Q: The target is the cyanophage baseplate Pam3 plug gp18 domain-containing protein.

Target sequence: MNLQEIPLTPNNQHFSITLAGQLLNMRIIWRDAAGWVMDLMNSADEVLISGAPLVPGVDLLAQYKHLGIKGALVVAVENTAEQYPSKTNLGLASHLYFIPESP

Starting minibinder: SILNMSPLELIKFFIKQGDQKMLDKFIEAMKKNGKEYEEDESLEKIESDDFYAPPPKQKTYDISEEDKKEFIREYYLQ

Backbone model:
């Protein structure tokens, strides 16, 4: 029943995070043609998800159920003129959320 | 019944429907009407020099079953 907000800034970032009890490493990088892009790694920095764009309206984990991360990873953008995570709005008007599976 | 769906099931349902407006409204409702917890634990920066440290605190929101059902009645089942 939790909504977990992953606190981002409009900067390239690489950090550890726990999602549904799994300790993971997440990397978010701005790519000029693709926008903000997410990589997800296990705690040993082995890549699990590479190059997932931060876009609204999808579960970023939908194709990765085999990873056992119990929940959905979703991008939302506040009611602004920009309707996507722009280079300057990440973590300000655009947000990354994890919605864990209920027990 | 949609009234008995969990928050995760609702998120997946709105995504499947392609209903961006309802998805955004529901996330907003969870933040506004849910009980907010601020975590003391910060995210740990992994690389030096080329990456900013993320903000130090995560927030979680726990919407009650009653508030979830009221959202569905007000905005979906009109």
């Amino acid at each position: 029943m939790n909504l977990q907000e992953i606190p981002l800034t409009p900067n390239n970032q690489h950090f550890s995070i726990t999602l549904a009890g799994q300790l993971l490493n997440m990397r978010i990088i701005w790519r000029d043609a693709a926008g903000w892009v997410m990589d997800l790694m296990n705690s040993a920095d082995e890549v699990l998800i590479s190059g997932a764009p931060l876009v609204p309206g999808v579960d970023l984990l939908a194709q990765y159920k085999h990873l056992g991360i119990k929940g959905a990873l979703v991008v939302a953008v506040e009611n602004t003129a920009e309707q996507y995570p722009s280079k300057t709005n990440l973590g300000l008007a655009s947000h990354l959320y994890f919605i864990p599976e209920s027990p | 019944s949609i009234l008995n769906m969990s928050p995760l099931e609702l998120i997946k349902f709105f995504i499947k429907q392609g209903d961006q407006k309802m998805l955004d409204k529901f996330i907003e409702a969870m933040k506004k009407n849910g009980k907010e917890y601020e975590e003391d634990e910060s995210l740990e920066k992994i690389e030096s020099d080329d990456f900013y440290a993320p903000p130090p605190k995560q927030k979680t929101y726990d919407i009650s079953e009653e508030d979830k059902k009221e959202f569905i009645r007000e905005y979906y089942l009109q």

A: All structures and binding effects described here are predicted, not measured in a laboratory.

Q: What does I15E do in the binder's first helix?

A: Predicted affinity falls sharply. Binder Ile15 rests against target Gly57, Val58 and Asp59, while the glutamate candidate cannot be placed reliably. A negative charge beside Asp59 is a plausible cause. The starting design remains the incumbent, the best so far and the base for each candidate.

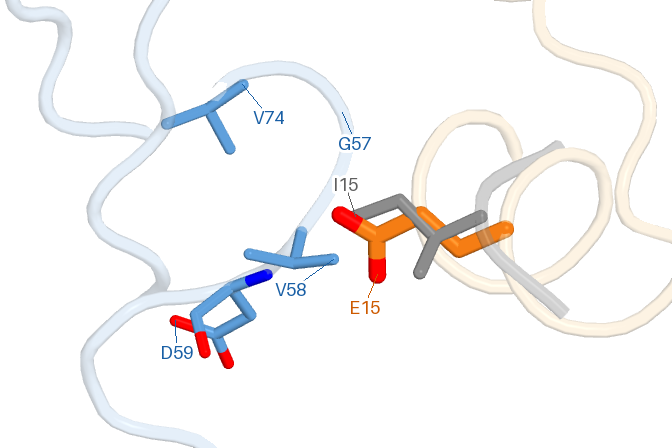
I15E near target Gly57, Val58 and Asp59, with the old side chain gray, the new one orange and target residues blue. These views use one predicted model apiece and draw its polar contacts as dashes; the text counts only contacts that most of the models share.

Q: And I11M, in the same helix?

A: Predicted affinity falls. Methionine keeps isoleucine's contact with target Ile99 and also reaches Val74. The stiffer, branched isoleucine may fit better despite its shorter reach.

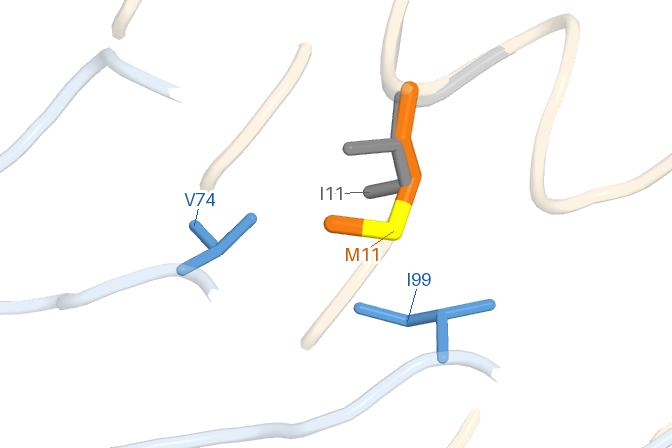
I11M beside target Val74 and Ile99.

Q: What about K59M with D62I, in the binder's third strand?

A: The pair lowers predicted affinity. Position 59 keeps its backbone hydrogen bond to target Glu5, and Ile62 settles against target Asn2, which aspartate only grazes. These contacts don't explain the decline.

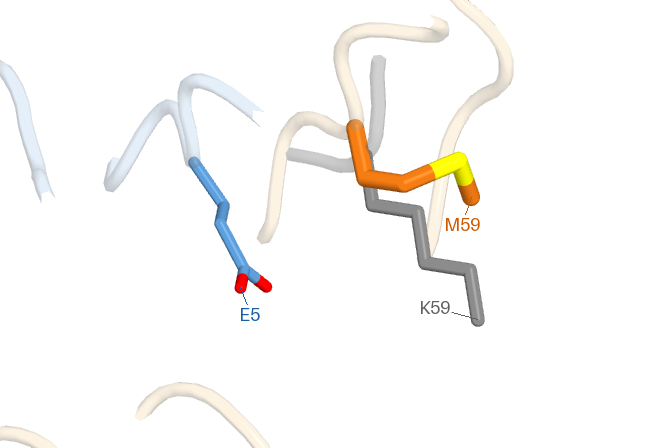
K59M beside target Glu5.

Q: How do E44Y and Y61L fare together?

A: Predicted affinity falls steeply. In the incumbent, loop residue Glu44 pairs backbones with target Ser16, while strand residue Tyr61 pairs with and leans on target Leu3. No dependable complex emerges for the candidate, and either substitution could be responsible.

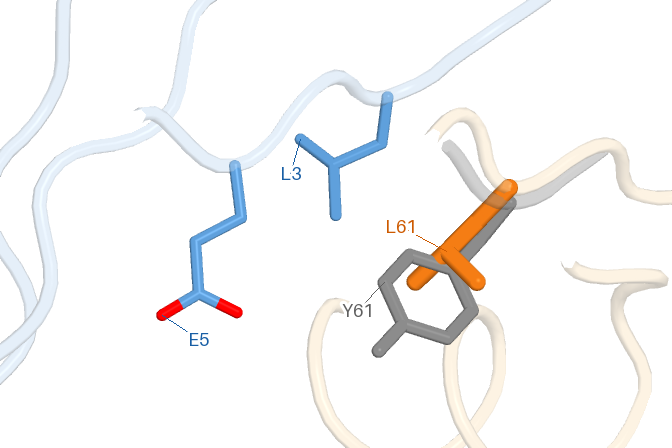
Y61L near target Leu3 and Glu5.

Q: What follows from K57E in a loop and E65M in the third helix?

A: A fall in predicted affinity. Binder position 57 only brushes target Pro7 either way, and position 65 loses a marginal contact with target Met1. Nearby binder prolines shift their contacts, but the cause is unclear.

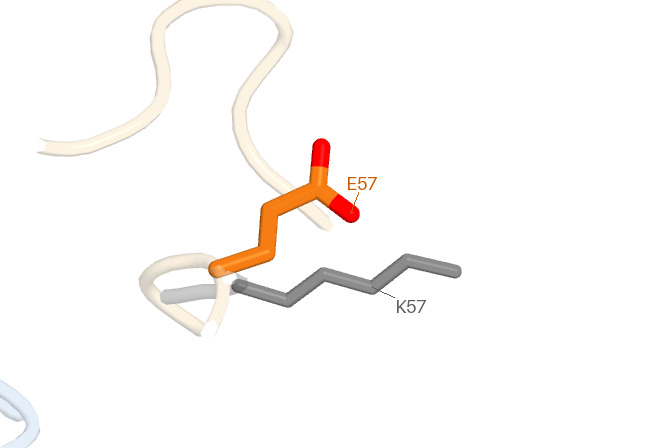
K57E, with no target residue close enough to draw.

Q: And L8K in the first helix, with E47D in the second strand?

A: Predicted affinity falls. Binder Leu8 covers target Gly71, Ala72, Ile99 and Glu101; lysine keeps only Ile99, adding a hydrogen bond to the Pro100 backbone. The shorter Asp47 loses Glu47's hydrogen bond and packing with target His14. Either loss could matter.

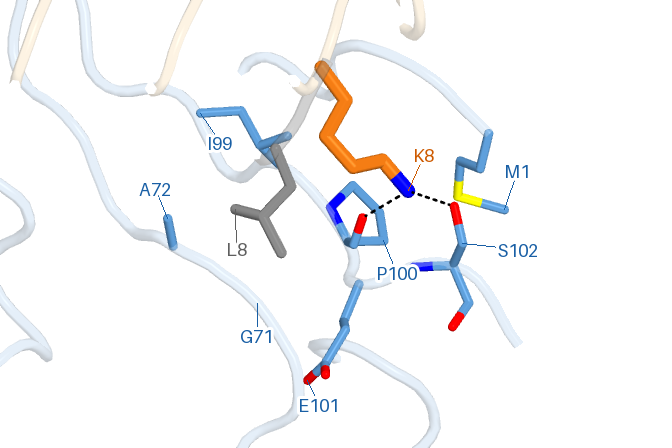
L8K among target Gly71, Ala72, Ile99, Pro100 and Glu101.

Q: What does D24F do in the second helix?

A: It lowers predicted affinity. Aspartate skims target Ala76 and Val77, whereas phenylalanine lies against Gly57 and Ala76. Elsewhere, binder Tyr52 loses its backbone bond to target Asn12, which may outweigh the added packing.

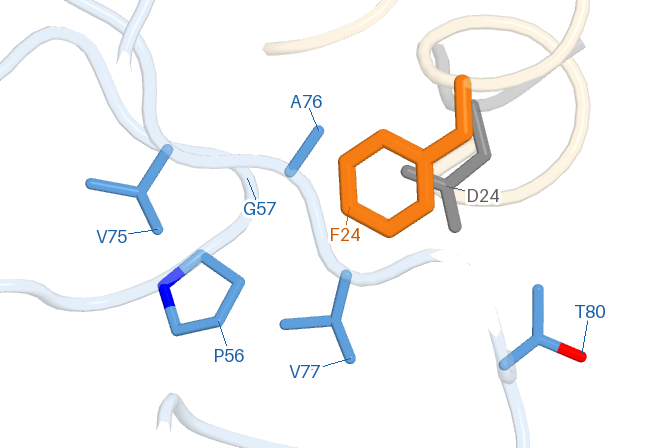
D24F near target Gly57, Ala76 and Val77.

Q: And I27V, a turn farther along?

A: Predicted affinity falls here too. Valine retains isoleucine's contact with target Tyr97 and adds Ala76, but binder Tyr52 lets go of target Asn11 and Asn12. The cost may lie in that distant loop.

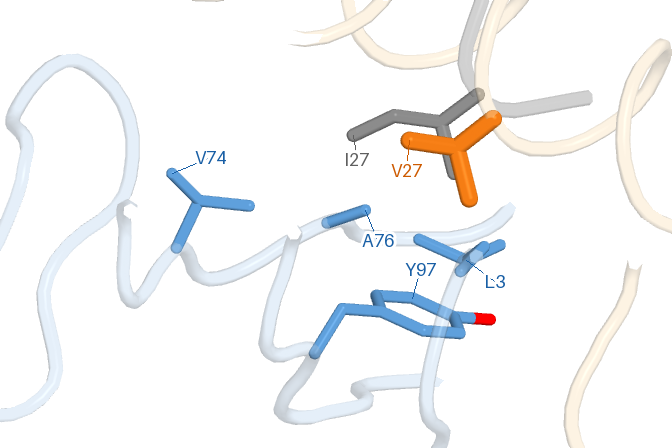
I27V beside target Ala76 and Tyr97.

Q: What about K31L, also in that helix?

A: Predicted affinity rises, and this candidate becomes the incumbent. Binder Lys31 forms a salt bridge with target Glu5 and a hydrogen bond to Tyr97. Leucine gives up both, stays against Tyr97 and gains target Leu3. Exposed polar bonds compete with water, so covering this nonpolar patch is probably worth more.

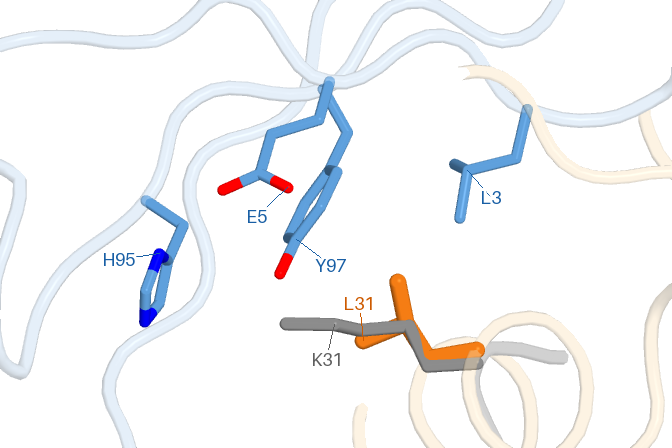
K31L among target Leu3, Glu5 and Tyr97.

Q: How does M30A with E39L compare?

A: Predicted affinity falls. Alanine hardly reaches target Leu3, which Met30 contacts from the second helix, and binder Tyr61 also loses its packing there. Leu39 meets target Gln4, where glutamate only grazes Met1. Uncovering Leu3 may be the cost, though neither substitution is isolated.

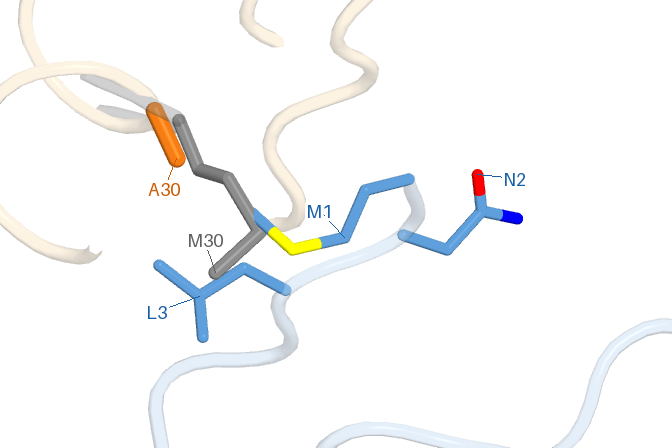
M30A near target Met1, Asn2 and Leu3.

Q: What happens with E44I?

A: There is a large fall in predicted affinity. Binder position 44 loses its backbone bond to target Ser16 and merely skims Pro7, while binder Gln58 leaves target Gln4, Pro7 and Ile17. Isoleucine branches close to the backbone and may reshape this loop.

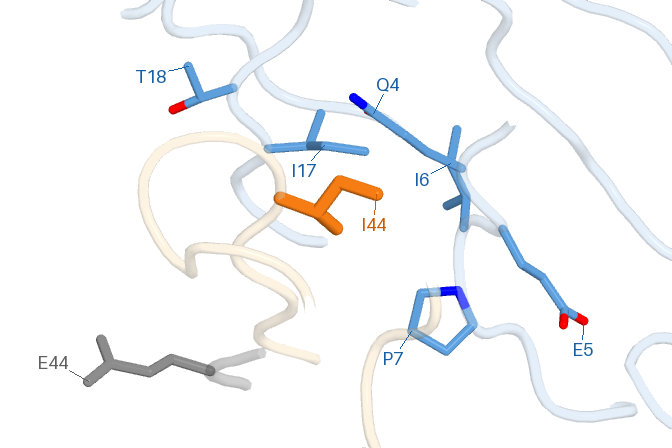
E44I near target Gln4, Pro7 and Ile17, with the old binder overlaid on the new pose.

Q: And L31K together with Y52K?

A: Predicted affinity falls. Binder Lys31 regains its bonds to target Glu5 and Tyr97 while still touching Leu3, and loop position 52 loses contact with target Asn11. This fits the earlier preference for Leu31, but Y52K may contribute.

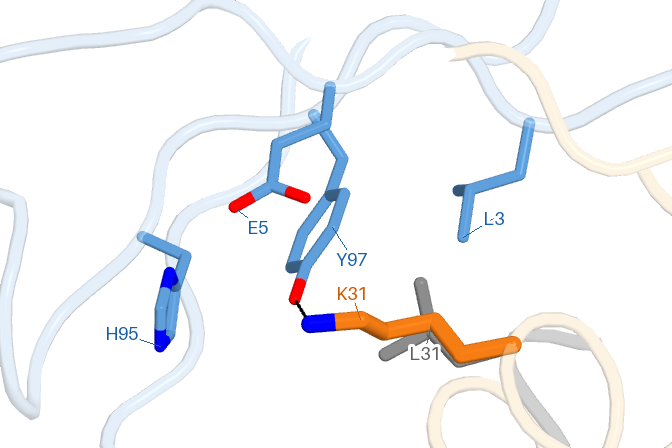
L31K among target Leu3, Glu5 and Tyr97.

Q: What do I15L and L31F do?

A: They send predicted affinity far down. Binder Ile15 sits on target Gly57 through Asp59, and Leu31 on target Leu3 and Tyr97, but the candidate has no trustworthy placement. Both replacements are hydrophobic, suggesting that shape matters at one or both sites.

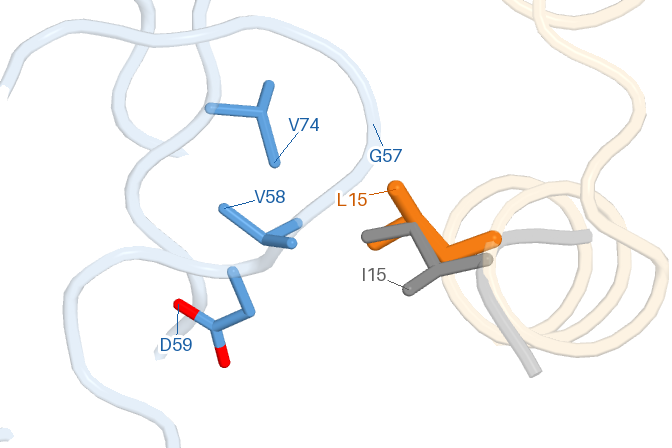
I15L near target Gly57, Val58 and Asp59.

Q: How about P7Y, in the first helix?

A: Predicted affinity falls sharply. Tyrosine trades proline's contact with target Asn2 for Met1. Binder Met30 and Tyr61 stop packing against target Leu3, and binder Gln58 loses its hydrogen bond to Gln4. The bulky ring may disturb how the target's N-terminal segment is held.

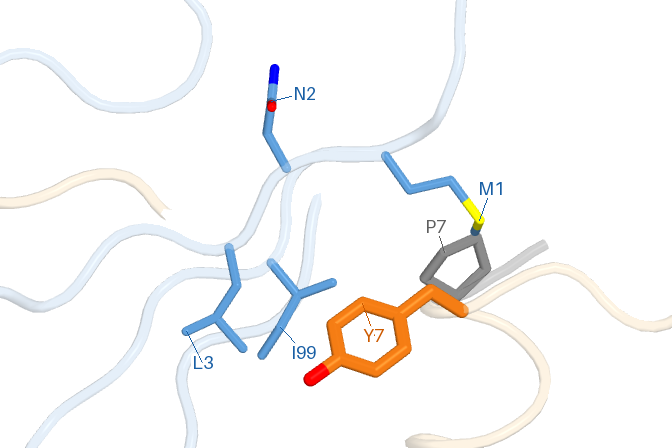
P7Y beside target Met1, Asn2 and Leu3.

Q: And its neighbor, L8F?

A: Predicted affinity rises, so the substitution joins K31L in the incumbent. Phenylalanine keeps leucine's contacts with target Gly71, Ala72, Ile99 and Glu101 and adds Pro100. A broad ring probably covers these small residues and the proline better. Binder Lys12 also gains a salt bridge with target Asp59, although it nears the like-charged target Lys65.

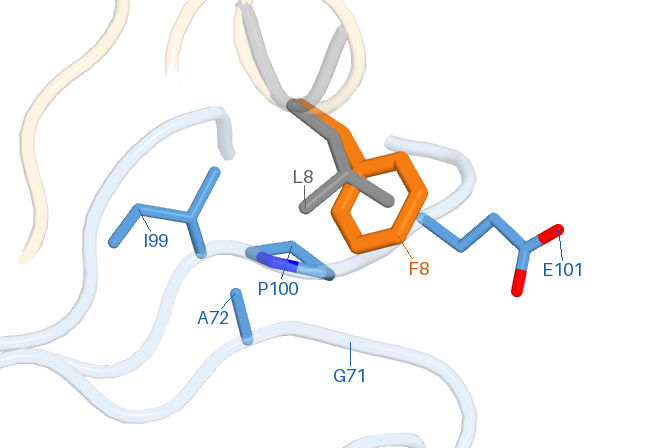
L8F among target Gly71, Ala72, Ile99, Pro100 and Glu101.

Q: What about the loop substitutions K45L and I63F?

A: Together they raise predicted affinity, and both enter the incumbent. Position 45 only brushes target His14 and Phe15 either way. Phe63 keeps the backbone hydrogen bond to target Asn2 and now packs there too. Binder Glu47 and Asp49 gain backbone bonds to target His14 and Asn12, respectively, though binder Phe8 loses Ile99. The extended pairing may help, but neither substitution can take sole credit.

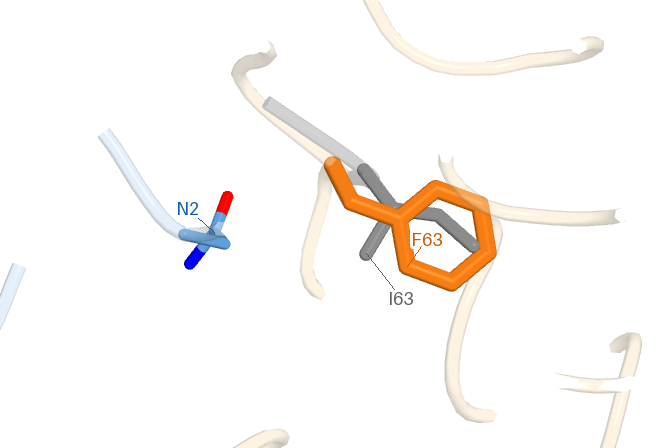
I63F beside target Asn2.

Q: How does L43F fare with E47L?

A: Predicted affinity falls a long way. In its loop, Phe43 keeps leucine's contacts with target Pro7 and Phe15 and adds Ile17. However, Leu47 loses the backbone bond to target His14, and binder Asp49 its bonds to Asn12. Disrupted strand pairing is a likely cause, from either substitution or both.

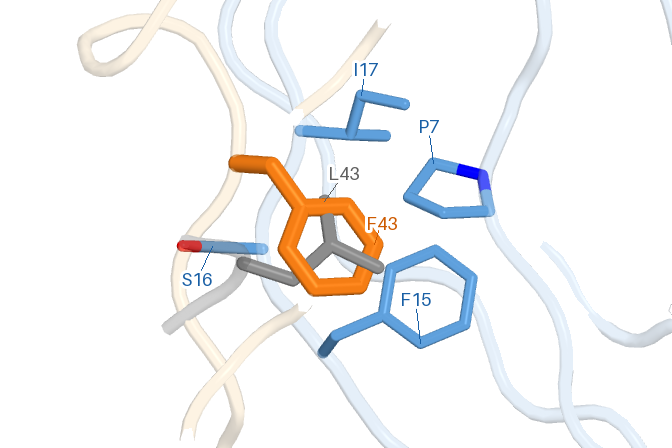
L43F near target Pro7, Phe15 and Ile17.

Q: And F8E?

A: Predicted affinity falls steeply. Glutamate occupies much the same patch as the ring but loses target Ala72 and puts negative charge beside Glu101. The binder's Lys12 salt bridge and its backbone bonds at Glu47 and Asp49 also disappear. Repulsion and reduced nonpolar coverage probably both contribute.

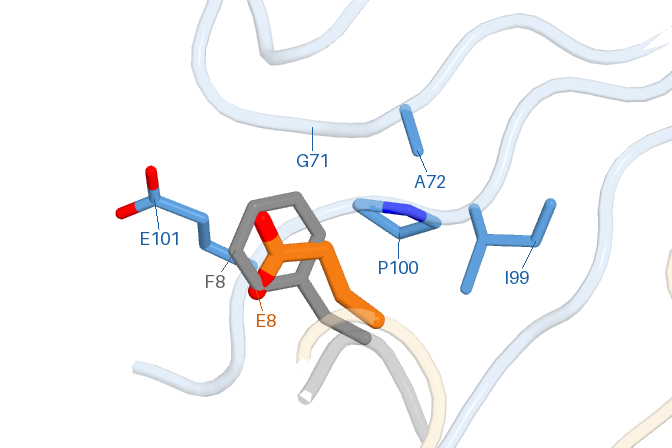
F8E near target Gly71, Ala72, Pro100 and Glu101.

Q: Which design is best overall?

A: The incumbent carrying L8F, K31L, K45L and I63F. Its predicted affinity is far above the starting design's, and its interface is modelled with confidence.

Final sequence: SILNMSPFELIKFFIKQGDQKMLDKFIEAMLKNGKEYEEDESLELIESDDFYAPPPKQKTYDFSEEDKKEFIREYYLQ

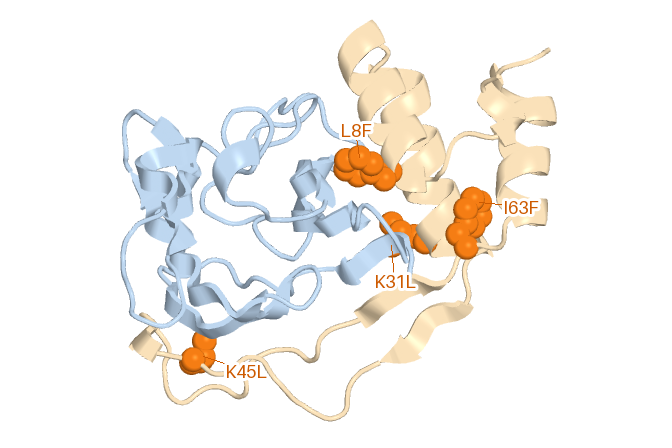
The final complex, with the target pale blue, the binder pale orange and side chains that differ from the start as orange spheres.

Q: What does this target want from a binder?

A: The predictions favor well-fitted nonpolar side chains on the binder's helices: aromatic Phe8 over target Gly71, Ala72 and Pro100, branched Ile11 on Ile99, and Ile15 on the Gly57 loop. Binder Ile27, Met30 and Leu31 cover target Leu3 and Tyr97, with leucine preferred to a salt-bridging lysine at 31.

They also favor backbone hydrogen bonding along two target segments. Binder Glu44, Ile46, Glu47 and Asp49 follow target Asn12 to Ser16, while binder Lys59 through Phe63 follow target Met1 to Glu5. Leu45 and Phe63 are supported only as a pair.

They argue against negative charge at binder positions 8 and 15, tyrosine at 7 and isoleucine at 44. Extra local contact is not enough, especially when backbone pairing loosens elsewhere.